# Mutating a minibinder against archaeal ribosomal protein uS5

The target is the archaeal small ribosomal subunit protein uS5.

Target sequence: MAEEVPVSNVEEWKPRTKIGQLVKEGKITSIKELYARNMSIAEPEIIDVLLPNMKYEVIDIGMVQKQTDAGELSRYKVLVVMGNYDGYVSIGVGKSKQLRVAIQKAIRDAKMHVIPVRRGCGSWECTCGESHSLPFLVSGKSGSAEVVLRPAPKGTGLVAGGVLKTLLTYAGIKDVWSFSRGETRTTDNFIMAGYRALYNTYKFVTPVDWARRR

Starting binder sequence: GPYSNLTEEEKEELFRLLLKKDLREIKIYVPSKTDEQIIEIAKRMFEFFLREGYTKEQIREFINQ

Every structure and effect reported here is a computational prediction, not a measurement.

## Round 1

The first mutation is F62→V, in binder helix 3, where the phenylalanine rests against target M63, S74 and Y76. The variant's predicted engagement with the target fades, and the starting design remains the incumbent. No reliable binding mode emerges; valine is probably too short to replace the ring.

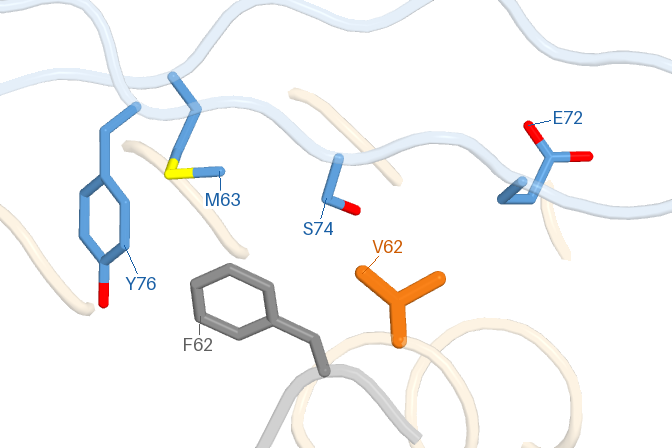
F62→V on the earlier design's pose, with the old side chain gray, the new one orange, and target M63, E72, S74 and Y76 blue. Only one of the repeated predictions is pictured each time, with dashes for its possible hydrogen bonds; the text counts only contacts that most of the models share.

## Round 2

M45→H alters a helix 2 residue touching target M63, and Y54→K a loop residue hydrogen-bonded to target Q65. With both made, predicted binding goes up, and the variant becomes the incumbent. H45 hydrogen-bonds to the backbone of target I61 and lies against G62, M63 and Y76. K54 keeps the bond to target Q65 and adds a salt bridge to E72. Either new polar link could explain the gain.

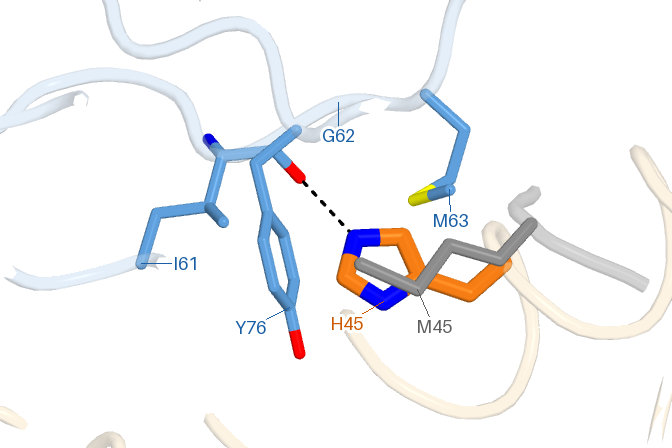
M45→H beside target I61, G62, M63 and Y76.

## Round 3

L14→T changes a helix 1 residue with no consistent target contact. Relative to the incumbent, modelled affinity increases, and T14 is carried forward. The threonine also stays off the interface, and binder I26 loses its contact with target L99, so the contacts do not explain the improvement.

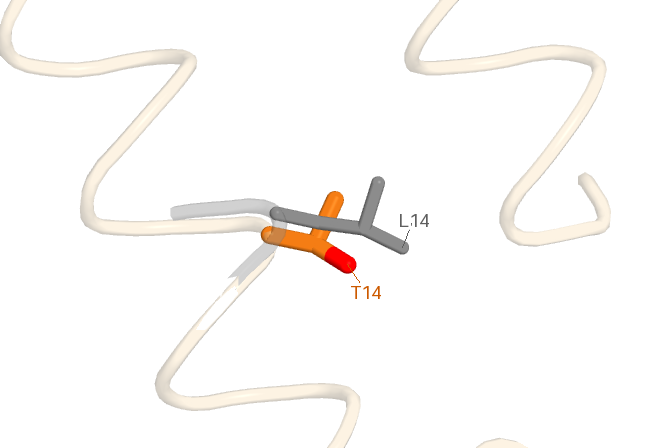
L14→T, with no target residue near enough to draw.

## Round 4

N5→D changes a loop residue outside the interface, and F48→W enlarges a helix 2 ring lying on target M63, V64 and Q65. The pair keeps predicted affinity near the incumbent's baseline and is not adopted. W48 adds a hydrogen bond to the backbone of target M63 and reaches S74, while binder E52 loses its packing against target Q65. Gains and losses may cancel.

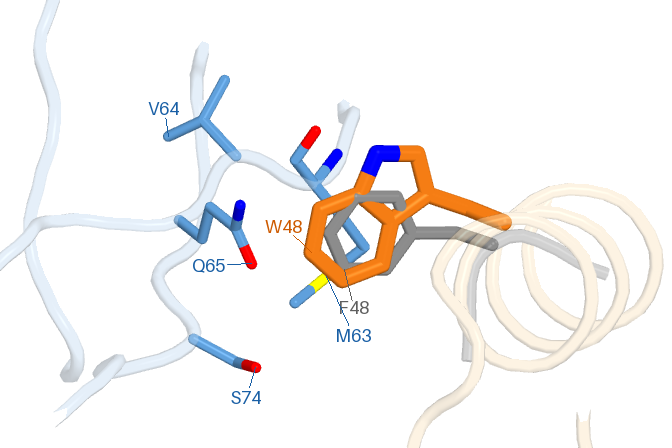
F48→W with target M63, V64, Q65 and S74.

## Round 5

V30→A and P31→K alter loop residues that respectively touch target V58 and graze E3, while R44→Y replaces the helix 2 partner in a salt bridge with target D60. If these go ahead, the incumbent is expected to remain the better binder, so it stays. A30 still meets target V58, the K31 backbone hydrogen-bonds to target E3, and Y44 settles on target G62. The lost salt bridge plausibly outweighs these contacts, although its effect is not isolated.

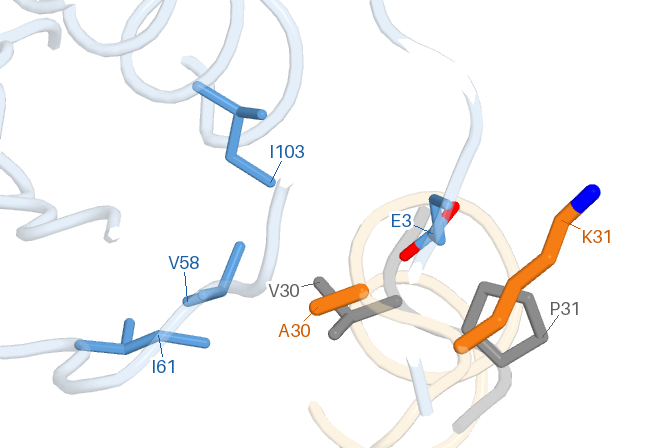
V30→A and P31→K near target E3, V58, I61 and I103.

## Round 6

R44→M removes the charge paired with target D60, and F62→Y adds a hydroxyl to the ring against target M63 and Y76. Computed engagement fades sharply, and the variant is discarded. It cannot be placed on the target with confidence. Methionine cannot form the salt bridge, and the hydroxyl may be awkward to bury; either could be responsible.

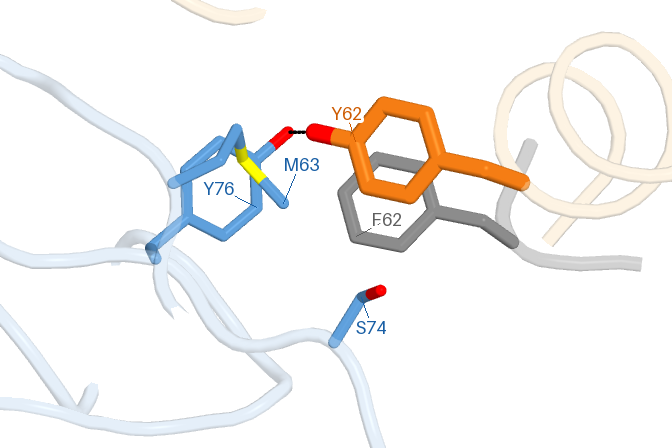
F62→Y beside target M63, S74 and Y76.

## Round 7

K54→E reverses the charge of the residue linked to target Q65 and E72. Q65→R changes the binder's own last residue, which only brushes target S74 and K97. With both made, predicted binding goes down steeply, and the incumbent stands. The modelled complex is uncertain, but repulsion between binder E54 and target E72 is a reasonable suspect, as is an arginine near target K97.

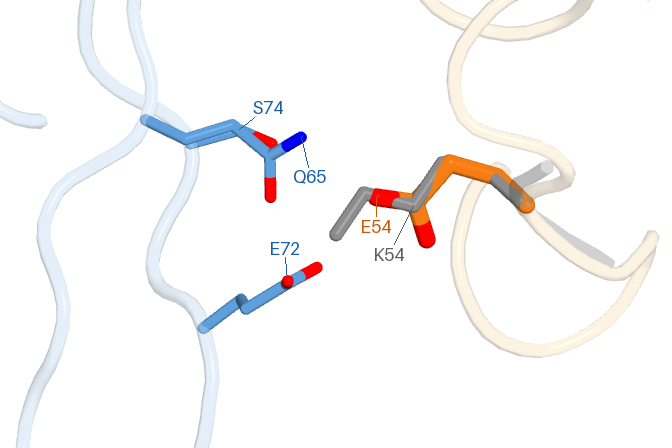
K54→E on the earlier design's pose, near target Q65, E72 and S74.

## Round 8

P31→R replaces the proline that skims target E3, and H45→F the histidine bonded to the backbone of target I61. Expected affinity decreases greatly against the incumbent, and neither mutation is kept. No dependable arrangement is found. Phenylalanine retains a ring but lacks histidine's hydrogen-bonding nitrogens, which may matter beside an exposed strand backbone.

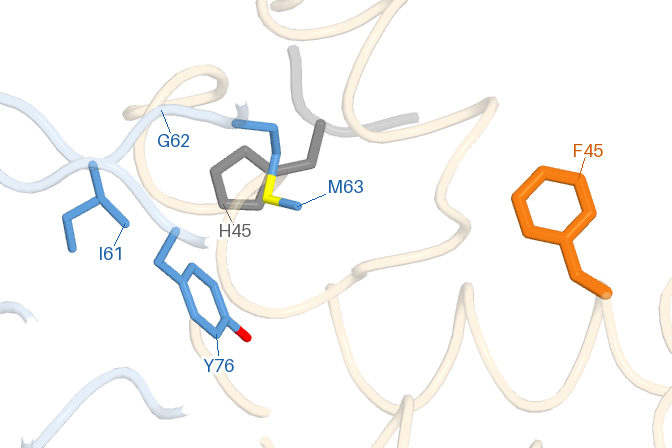
H45→F on the earlier design's pose, with target I61, G62, M63 and Y76.

## Round 9

This round combines K21→W, S32→N and K54→H. Binder K21 lightly touches target Y76, S32 meets target M1, and K54 engages target Q65 and E72. With the incumbent as baseline, the trio lowers predicted affinity substantially and is dropped. W21 hydrogen-bonds to target Y76, and N32 stays on target M1. H54 lies against target Q65 and bonds to S74 but forms no salt bridge with E72, a likely contributor to the decline.

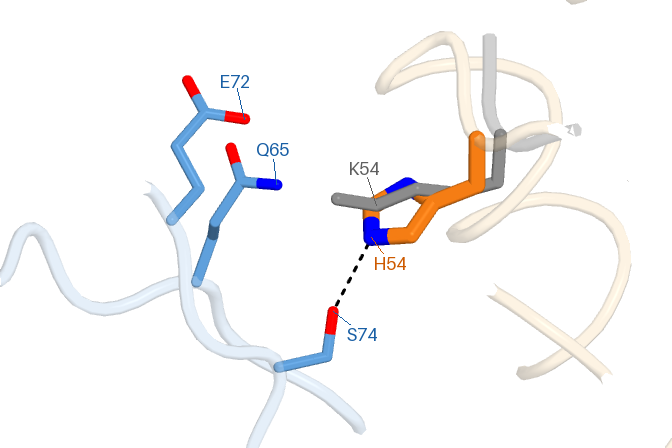
K54→H beside target Q65, E72 and S74.

## Round 10

I28→E changes a helix 1 residue with no stable contact, F48→W the ring over target M63, V64 and Q65, and Q65→I the binder terminus that skirts target S74 and K97. If all three go ahead, the incumbent is predicted to be outperformed, so the variant replaces it.

W48 again bonds to the backbone of target M63, and I65 rests against target K97, presumably along its aliphatic stem. Binder K21 and D22 engage target Y76, and binder I26 regains target L99. Since F48→W brings no net gain alongside N5→D in round 4, the tryptophan cannot take the credit alone.

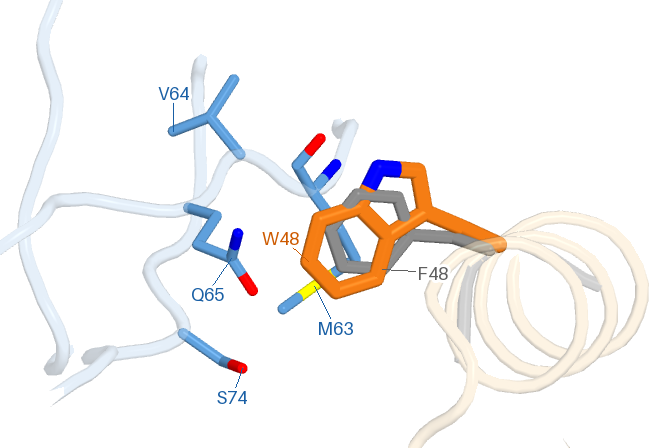
F48→W against target M63, V64, Q65 and S74.

## Round 11

K33→F replaces a loop lysine hydrogen-bonded to the backbone of target V58, and I65→W enlarges the residue on target K97. Modelled engagement fades markedly, leaving the incumbent in place. F33 lies against target V58 and I61 without the hydrogen bond, while W65 finds no lasting contact. Added hydrophobic bulk seems a poor exchange for the two original interactions.

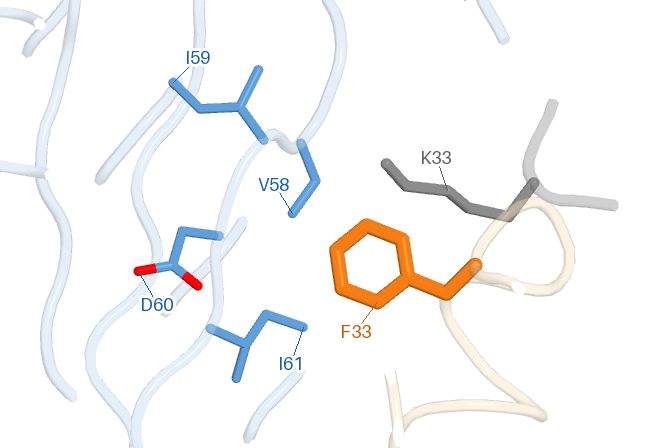
K33→F with target V58, I59, D60 and I61.

## Round 12

E25→Y alters a helix 1 residue in marginal contact with target Y76 and L99, and K54→H replaces the partner of target Q65 and E72. When both are made, computed binding goes down sharply, and the pair is rejected. Y25 only grazes target L99. H54 hydrogen-bonds to target Q65 and S74, but as in round 9 the salt bridge disappears, suggesting that hydrogen bonds do not substitute for the charge.

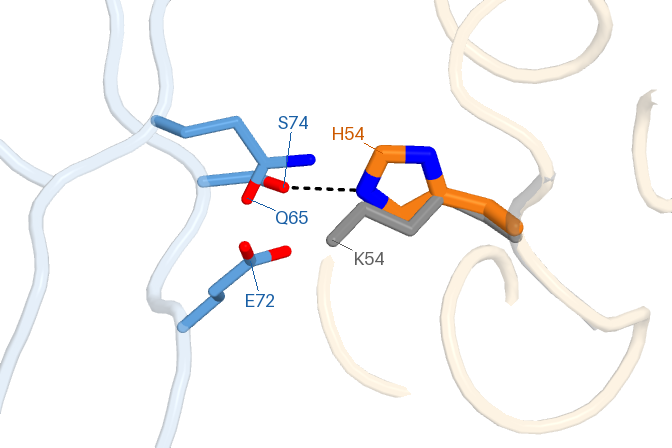
K54→H near target Q65, E72 and S74.

## Round 13

E25→L, R44→M and H45→I put hydrophobic side chains where the binder respectively brushes target Y76 and L99, pairs with D60, and bonds to the I61 backbone. Predicted affinity decreases far below that of the incumbent, which is retained. The variant has no trustworthy placement, perhaps because two neighbouring polar anchors vanish together.

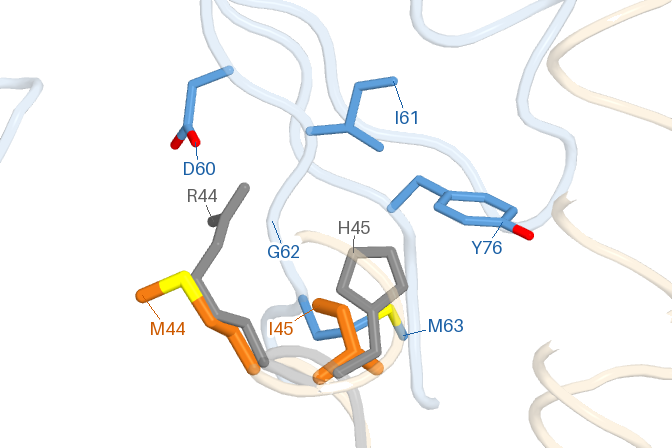
H45→I and R44→M on the earlier design's pose, with target D60, I61, G62, M63 and Y76.

## Round 14

H45→A and W48→Y change the helix 2 residues that hydrogen-bond to the target backbone at I61 and M63. Against the incumbent, they lower expected affinity greatly and are set aside. The model settles on no clear complex. Alanine gives up both ring and hydrogen bond, and tyrosine probably cannot place its donor where tryptophan does.

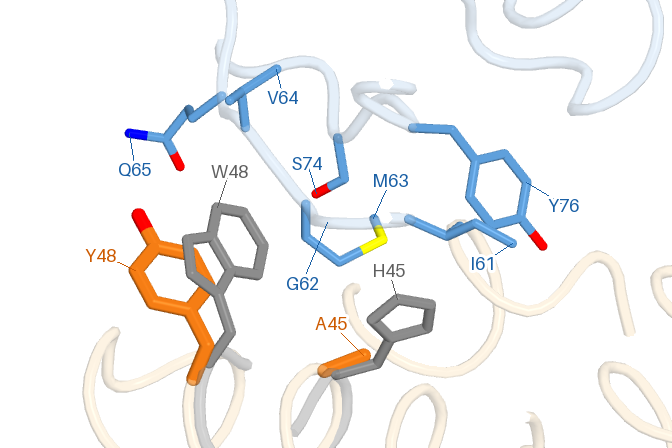
W48→Y and H45→A on the earlier design's pose, with target I61 through Q65, S74 and Y76.

## Round 15

D22→S changes a helix 1 residue hydrogen-bonded to target Y76, and K56→A a helix 3 residue with no persistent contact. With these in place, the variant is predicted to outperform the incumbent, and it takes over. Neither new side chain holds a target contact, but binder E25 now hydrogen-bonds to target Y76. That exchange of partners may help, as may alanine's preference for helices; the two effects are not separated.

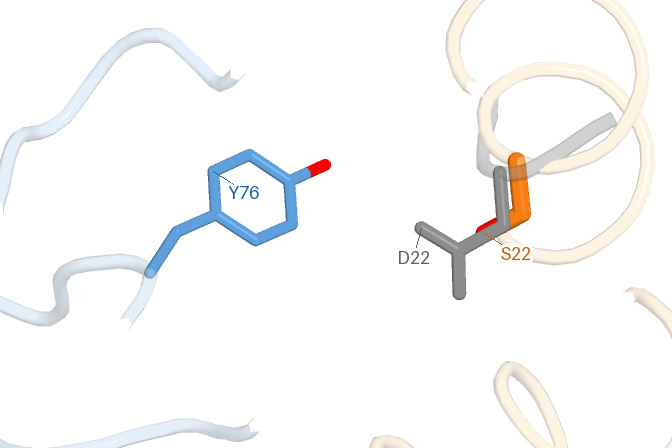
D22→S near target Y76.

## Round 16

W48→Y replaces the ring bonded to the backbone of target M63, and F62→V the ring against target M63, S74 and Y76. Predicted engagement fades severely, so the incumbent holds. Y48 still covers target M63 and V64 but bonds to the backbone of target Q65 instead, while V62 scarcely reaches target M63 and S74. Binder E52 also comes close to the like-charged target E72. Thinner packing at position 62 probably contributes, consistent with round 1.

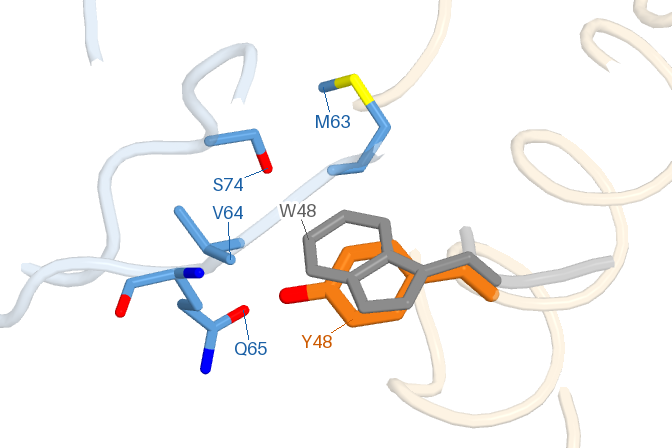
W48→Y beside target M63, V64, Q65 and S74.

## Round 17

R44→N and K54→W replace the partners of target D60 and E72, and F49→L alters a helix 2 ring touching target M63. If all three are made, modelled binding goes down steeply, and none is carried forward. The binding geometry is unresolved, but losing both salt bridges is a plausible cause.

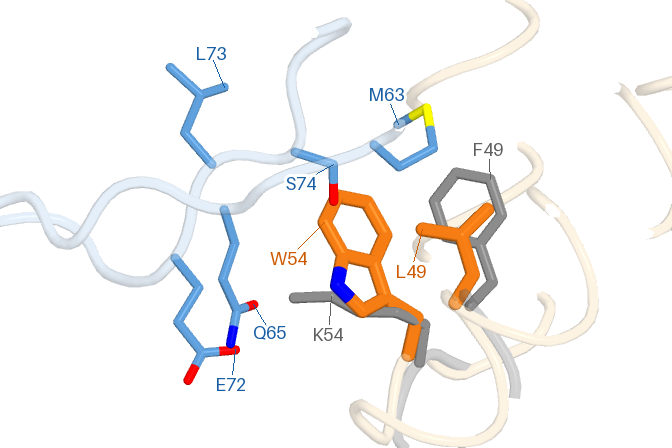
K54→W and F49→L on the earlier design's pose, with target M63, Q65, E72, L73 and S74.

## Round 18

K21→V shortens a residue that just reaches target Y76. H45→Y enlarges the one bonded to the backbone of target I61 and nestled against G62, M63 and Y76. With the incumbent as reference, predicted affinity decreases greatly, and the variant is not kept. No convincing complex results; tyrosine may be too long to reproduce the histidine's bond in this space.

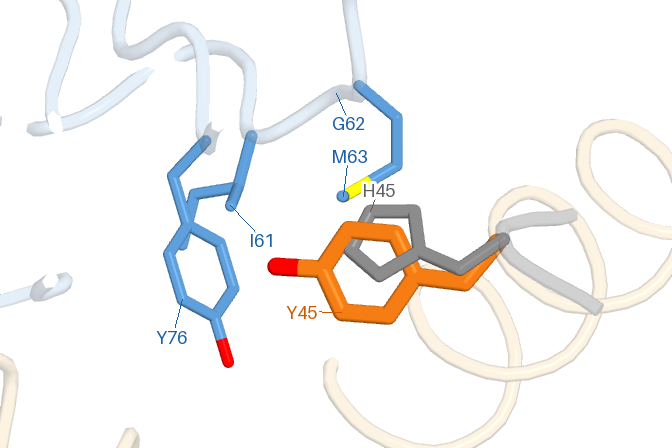
H45→Y with target I61, G62, M63 and Y76.

## The final design and what the target favors

The best design is the incumbent from round 15, carrying L14→T, D22→S, I28→E, M45→H, F48→W, Y54→K, K56→A and Q65→I. It is predicted to bind far better than the start, and its interface is modelled with confidence.

Final binder sequence: GPYSNLTEEEKEETFRLLLKKSLREIKEYVPSKTDEQIIEIAKRHFEWFLREGKTAEQIREFINI

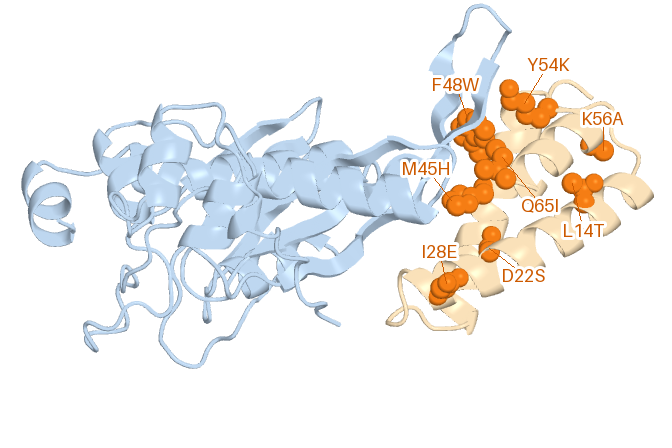
The final complex, with the target pale blue, the binder pale orange, and side chains that differ from the start as orange spheres.

The predictions favor a binder that covers the target strand around I61 and M63 while hydrogen-bonding to its backbone. Binder H45 and W48 do both through nitrogen-containing rings, and K33 adds a backbone bond at target V58. Positive side chains flank this core, with R44 facing target D60 and K54 facing target E72.

Hydrophobic packing completes the site: binder I26 and I41 meet target I61, F49 and F62 meet target M63, and I65 rests on target K97. Binder E25 and E52 supply hydrogen-bond acceptors for target Y76 and Q65.

The predictions disfavor shrinking binder F62 to valine, the one loss traced to a single mutation. They also argue against removing the positive charge at 44 or 54, replacing H45, putting tyrosine at 48, or placing aromatic bulk at 33 and 65, although these lessons are inferred from mutations made in combination.